Scientist: The target is a bacterial RelE/StbE family addiction module toxin: MNVFWTPTALDDLERIIDYIAERNLVAAIELHDLIQEKTDLLSHSSLMGRSGLVKGTRELVVHPYYVVVYDVANTVRVLRILHTSQQWSH

The starting nanobody, numbered sequentially along its chain, is: EVQLVESGGGLVQPGGSLTLSCAASGFTFRNFFMAWYRQAPGKKRELVAGVNLRSKGYYMDSVKGRFTISRDNAKNSVYLQMNSLRAEDTAVYYCAARDFINLSKHYWGQGTLVTVSS

Colleague: All structures and binding changes here are computed, not measured.

Scientist: The binder's Tyr58 hydrogen-bonds to target Asp18 and lies against Ala21, Glu22 and Leu25. Its Arg98 touches target Ile29 and forms a salt bridge with Asp33, while its Leu103 meets Gln36. Would Tyr58Val/Arg98Tyr/Leu103His be a gain or a loss for binding?

Colleague: A large predicted loss, so the starting sequence remains the working design. No reliable pose emerges. Removing a broad ring and a charge pair may both contribute.

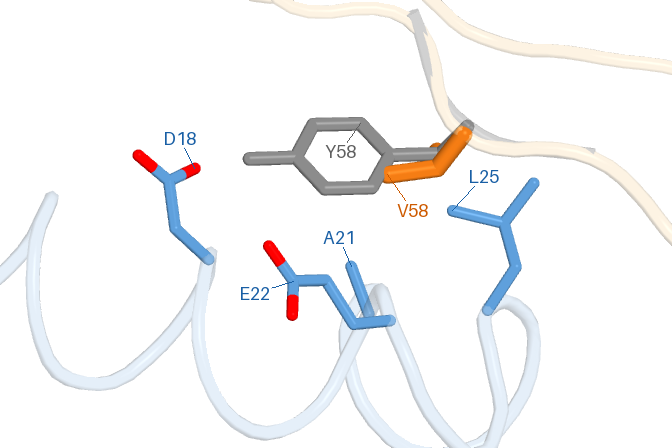
Tyr58Val on the earlier pose, with the old side chain gray, the new one orange, and target Asp18, Ala21, Glu22 and Leu25 blue. Only one of the repeated predictions is pictured each time, with dashes for its possible hydrogen bonds; a bond that most other predictions lack is treated as absent in the text.

Scientist: Tyr58Lys/Asp99His replaces that tyrosine and an aspartate that grazes target His32. Is it predicted to be the better binder?

Colleague: No, far worse, with no dependable pose. Lysine might complement the nearby acids, but probably cannot replace the ring's flat packing surface.

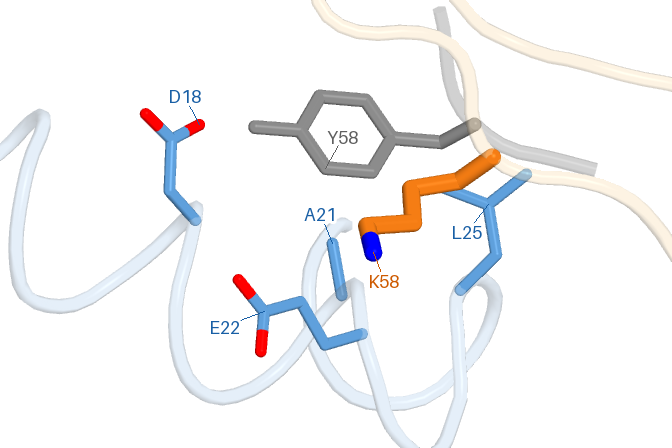
Tyr58Lys beside target Asp18, Ala21, Glu22 and Leu25.

Scientist: The binder's Phe100 rests against target Leu13, Glu14 and His32, with a backbone hydrogen bond to Gln36. Does Tyr58Thr/Phe100Glu bind more tightly than the working design?

Colleague: No, predicted binding is weaker, and the placement is uncertain. Two rings disappear, and target Glu14 may repel the new glutamate.

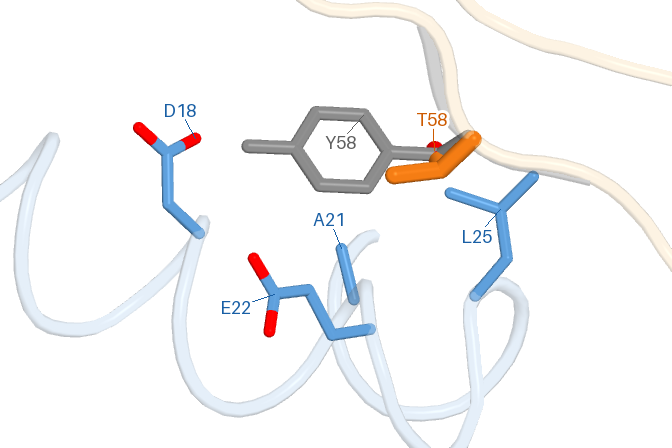
Tyr58Thr on the earlier pose, near target Asp18, Ala21, Glu22 and Leu25.

Scientist: Is Arg98Gln alone, at the contact with target Ile29 and Asp33, tolerated without loss of affinity?

Colleague: No, predicted affinity falls sharply. There is no trustworthy pose, but neutral glutamine cannot form the salt bridge, which this design may depend on.

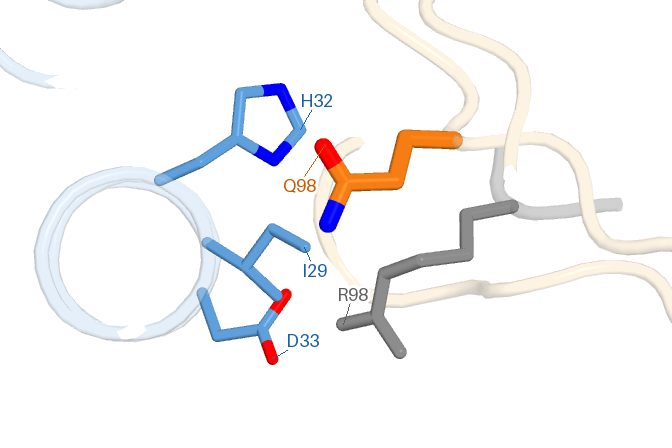
Arg98Gln beside target Ile29, His32 and Asp33.

Scientist: Like Tyr58, the binder's Asn52 hydrogen-bonds to target Asp18, and its Arg54 pairs with Asp11 and Glu14. Does Asn52Lys/Arg54His/Tyr58Asn favour binding or disfavour it?

Colleague: It strongly disfavours predicted binding, leaving the new contacts unresolved. Changing three partners of this acidic stretch plausibly disrupts the fit.

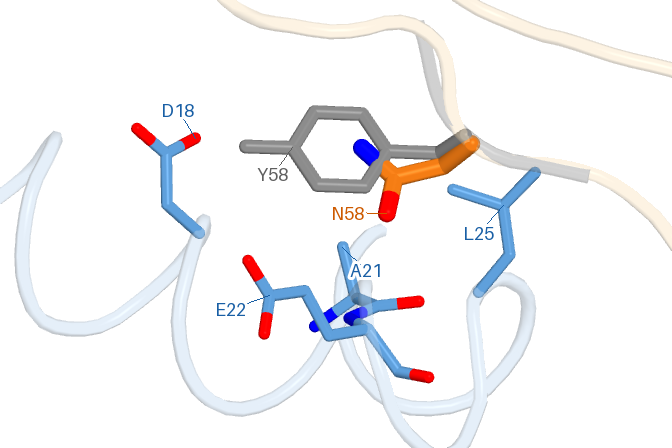
Tyr58Asn on the earlier pose, near target Asp18, Ala21, Glu22 and Leu25.

Scientist: Phe100Thr/Leu103Tyr changes the ring against target Leu13, Glu14 and His32, and the leucine against Gln36. A gain or a loss?

Colleague: A predicted loss, without a convincing pose. Threonine is probably too small to replace the ring, and the added tyrosine does not make up the difference.

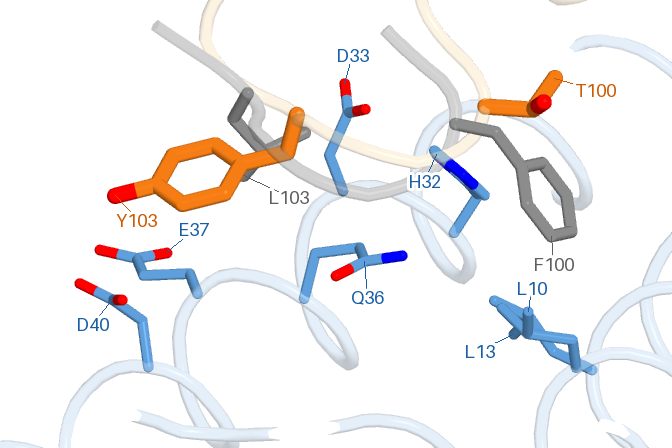
Phe100Thr/Leu103Tyr among target Leu10, Leu13, His32, Asp33, Gln36, Glu37 and Asp40.

Scientist: Is Phe100Leu, which changes only that ring, predicted to be the better binder?

Colleague: No, worse, and its placement is unclear. Leucine is also hydrophobic, so this patch seems to need phenylalanine's size or flatness as well.

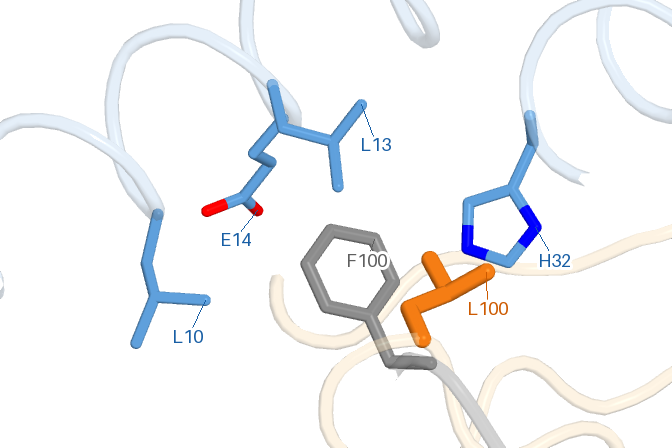
Phe100Leu beside target Leu10, Leu13, Glu14 and His32.

Scientist: The binder's Ile101 sits against target Leu10. Does Ile101Val bind more tightly?

Colleague: Yes, it is predicted to, and it becomes the working design. Valine only brushes Leu10, but the binder's Phe100 gains target Ile17, and its Leu103 gains Trp5 and His32. Trimming one carbon may let this loop, CDR3, settle more closely.

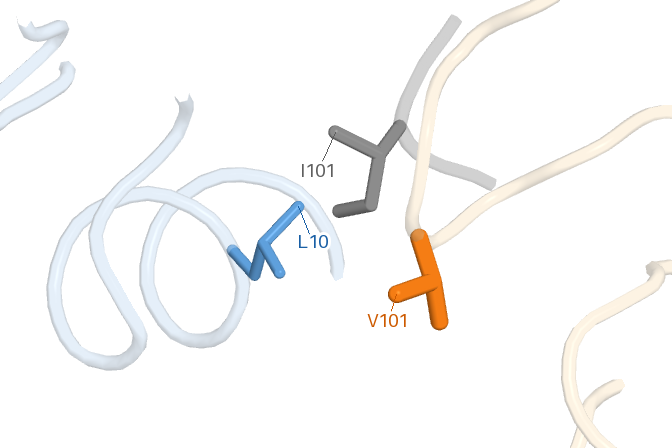
Ile101Val beside target Leu10, with the old binder laid onto the new pose.

Scientist: Now the binder's Leu53 grazes target Glu14, and its Arg54 pairs with that glutamate. Its Leu103 contacts Trp5, Leu13, His32 and Gln36. Is Leu53Arg/Arg54Phe/Leu103Asn tolerated without loss of affinity?

Colleague: No, predicted affinity drops. Arg53 takes over the salt bridge and Phe54 leans on target Glu14, but Asn103 scarcely reaches Gln36. The binder's Lys56 gains a salt bridge to Asp18, while its Asn52 and Ser104 lose hydrogen bonds. Those losses and leucine's missing packing probably outweigh the gains.

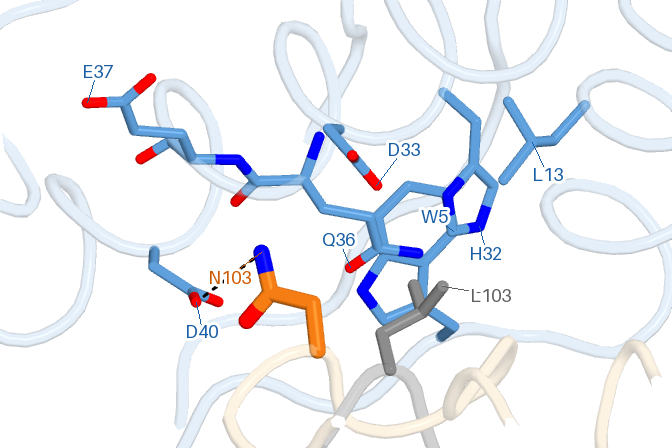
Leu103Asn among target Trp5, Leu13, His32, Gln36 and their neighbours.

Scientist: The binder's Tyr58 still bonds to target Asp18, and its Arg98 contacts Ile29, His32 and Asp33. Does Tyr58Phe/Arg98Gln favour binding or disfavour it?

Colleague: It disfavours it in the prediction. Phe58 keeps the ring's packing without the hydrogen bond, and Gln98 hydrogen-bonds to target His32 and Asp33. In this setting, those bonds may not repay the lost hydroxyl and charge.

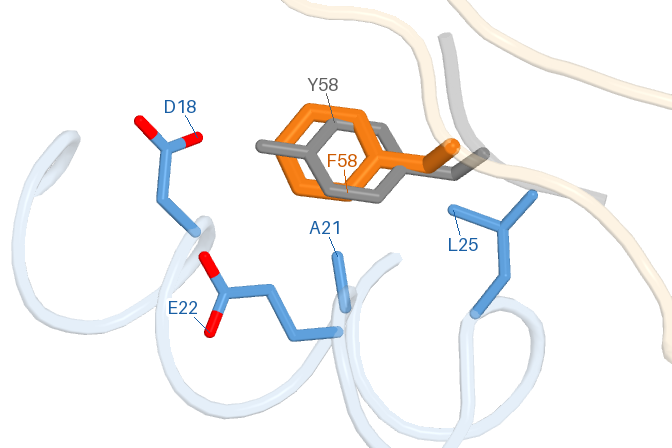
Tyr58Phe beside target Asp18, Ala21, Glu22 and Leu25.

Scientist: Asn31Phe/Tyr58Asn/Arg98Leu changes those two positions, plus an asparagine with no steady target contact. A gain or a loss?

Colleague: A large predicted loss. The pose shifts: Phe31 skims target Leu10, Asn58 keeps only Ala21, and Leu98 only His32. CDR3 also loses contacts with target Trp5 and Gln36. Losing both the ring and the partner for Asp33 may unseat the binder.

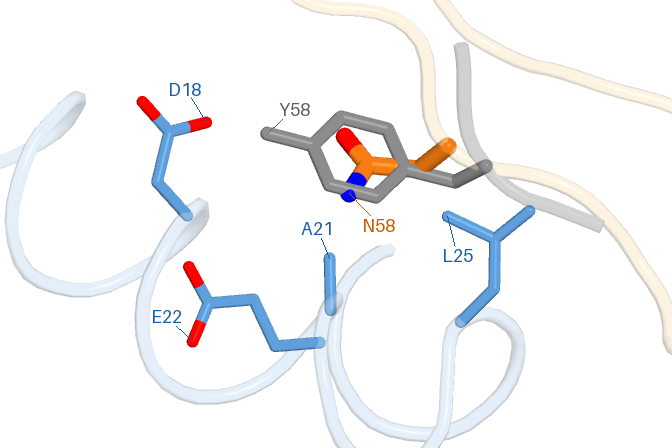
Tyr58Asn beside target Asp18, Ala21, Glu22 and Leu25.

Scientist: The binder's Val101 and Lys105 lightly touch target Leu10 and Gln36, respectively. Is Val101Phe/Lys105Gly predicted to be the better binder?

Colleague: No, worse. Phe101 presses against target Leu10, and Gly105 makes no lasting contact. The binder's Phe100 gains contacts, but its Leu103 trades target Trp5, His32 and a backbone bond to Gln36 for Asp33. Extra bulk or glycine's flexibility may rearrange the loop.

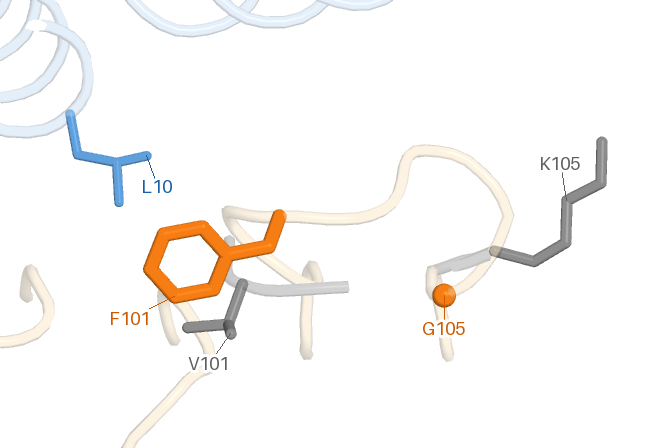
Val101Phe/Lys105Gly with target Leu10, the old binder laid onto the new pose.

Scientist: The binder's Phe33 rests on target Ile29, and its Tyr58 spans Asp18 to Leu25. Does Phe33Trp/Tyr58Lys bind more tightly?

Colleague: No, predicted binding is far weaker, with no reliable pose. Losing the ring at 58 is again a likely cause, and tryptophan's own effect cannot be separated.

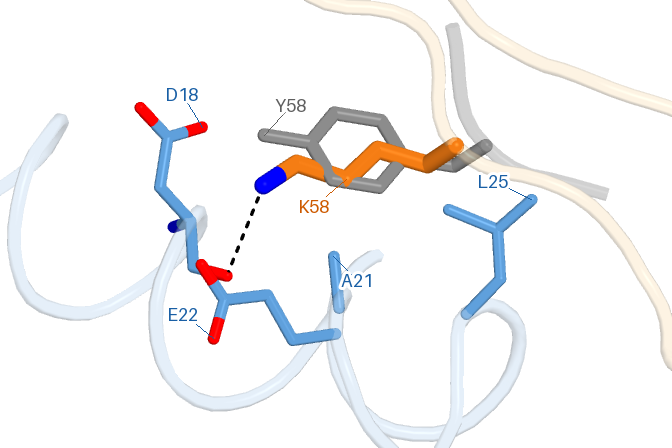
Tyr58Lys beside target Asp18, Ala21, Glu22 and Leu25.

Scientist: Tyr58Phe/Arg98Gln/Leu103Pro changes the partners of target Asp18 and Asp33, and the leucine against Trp5, Leu13, His32 and Gln36. Is it tolerated without loss of affinity?

Colleague: Yes, predicted affinity even improves, and all three mutations enter the working design. Phe58 keeps its packing, Gln98 hydrogen-bonds to target His32, Asp33 and Gln36, and Pro103 meets Asp40. The binder's Asp99 gains a backbone bond to Gln36 as its Ser104 loses one, and its Phe100 exchanges Ile17 for Leu13 and Glu14. The same mutant without proline does worse, so Leu103Pro makes the difference here, perhaps by restricting the loop to a suitable shape.

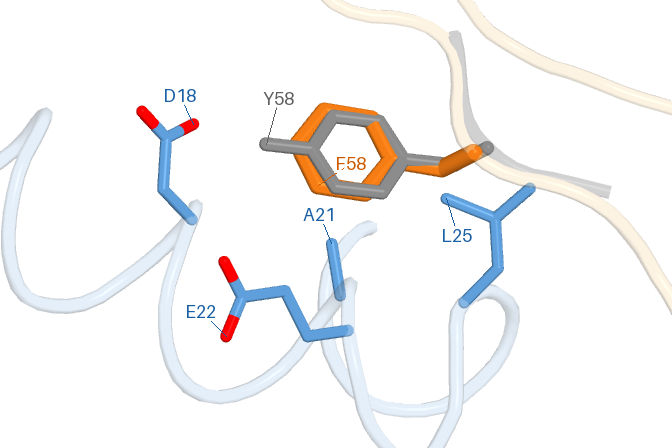
Tyr58Phe beside target Asp18, Ala21, Glu22 and Leu25.

Scientist: The binder's Asn52 bonds to target Asp18, and its Pro103 touches Asp40. Does Asn52Lys/Pro103Glu favour binding or disfavour it?

Colleague: It strongly disfavours predicted binding, and the pose is uncertain. Lysine may be too long to preserve the hydrogen bond, while glutamate removes proline's constraint and could be repelled by target Glu37 and Asp40.

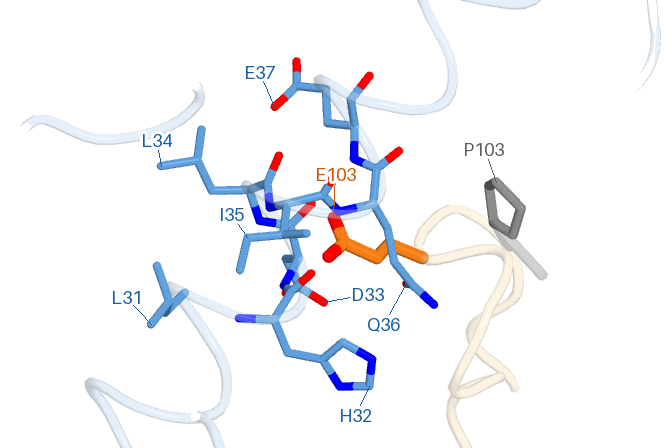
Pro103Glu on the earlier pose, beside target Leu31 through Glu37.

Scientist: The binder's Asn102 makes a backbone hydrogen bond to target Gln36, which its Ser104 just grazes. Would Asn102Gly/Ser104Ala be a gain or a loss?

Colleague: A predicted gain, and both mutations are kept. Gly102 retains the backbone bond, and Ala104 nestles against target Asp33, Gln36 and Glu37, although the binder's Gln98 loses its bond to His32 and its Pro103 leaves Asp40. Glycine's backbone freedom and alanine's methyl group may together bring the loop closer to the helix.

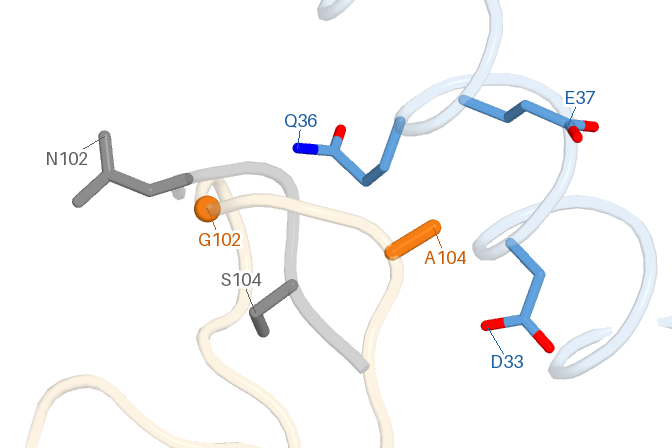
Asn102Gly/Ser104Ala beside target Asp33, Gln36 and Glu37, with the old binder laid onto the new pose.

Scientist: Which design is best overall?

Colleague: The one carrying Tyr58Phe/Arg98Gln/Ile101Val/Asn102Gly/Leu103Pro/Ser104Ala, with a confidently modelled interface and far better predicted binding than the start: EVQLVESGGGLVQPGGSLTLSCAASGFTFRNFFMAWYRQAPGKKRELVAGVNLRSKGFYMDSVKGRFTISRDNAKNSVYLQMNSLRAEDTAVYYCAAQDFVGPAKHYWGQGTLVTVSS

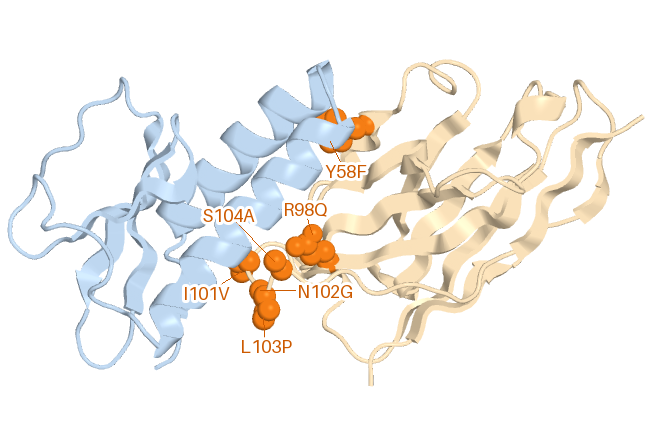
The final complex, with the target pale blue, the binder pale orange and the mutated side chains as orange spheres.

Scientist: What does this target want from a binder?

Colleague: The predictions favour two aromatic anchors: binder position 58 against target Asp18, Ala21, Glu22 and Leu25, and binder Phe100 against Leu13, Glu14 and His32. The binder's hydrophobic Phe33, Leu47 and Met60 cover target Leu25, Val26 and Ile29. The target's acids take polar partners: Asp18 has binder Asn52, Glu22 has Lys56, and Asp33 has Gln98 and His106.

At binder positions 101 to 104, the predictions favour a compact run of valine, glycine, proline and alanine. They argue against removing either anchor ring and, less certainly because the mutations come in groups, against lysine at 52, bulk at 101 or an acid at 103. Glutamine at 98 appears in improved designs only alongside Pro103, so the loop's residues are best judged together.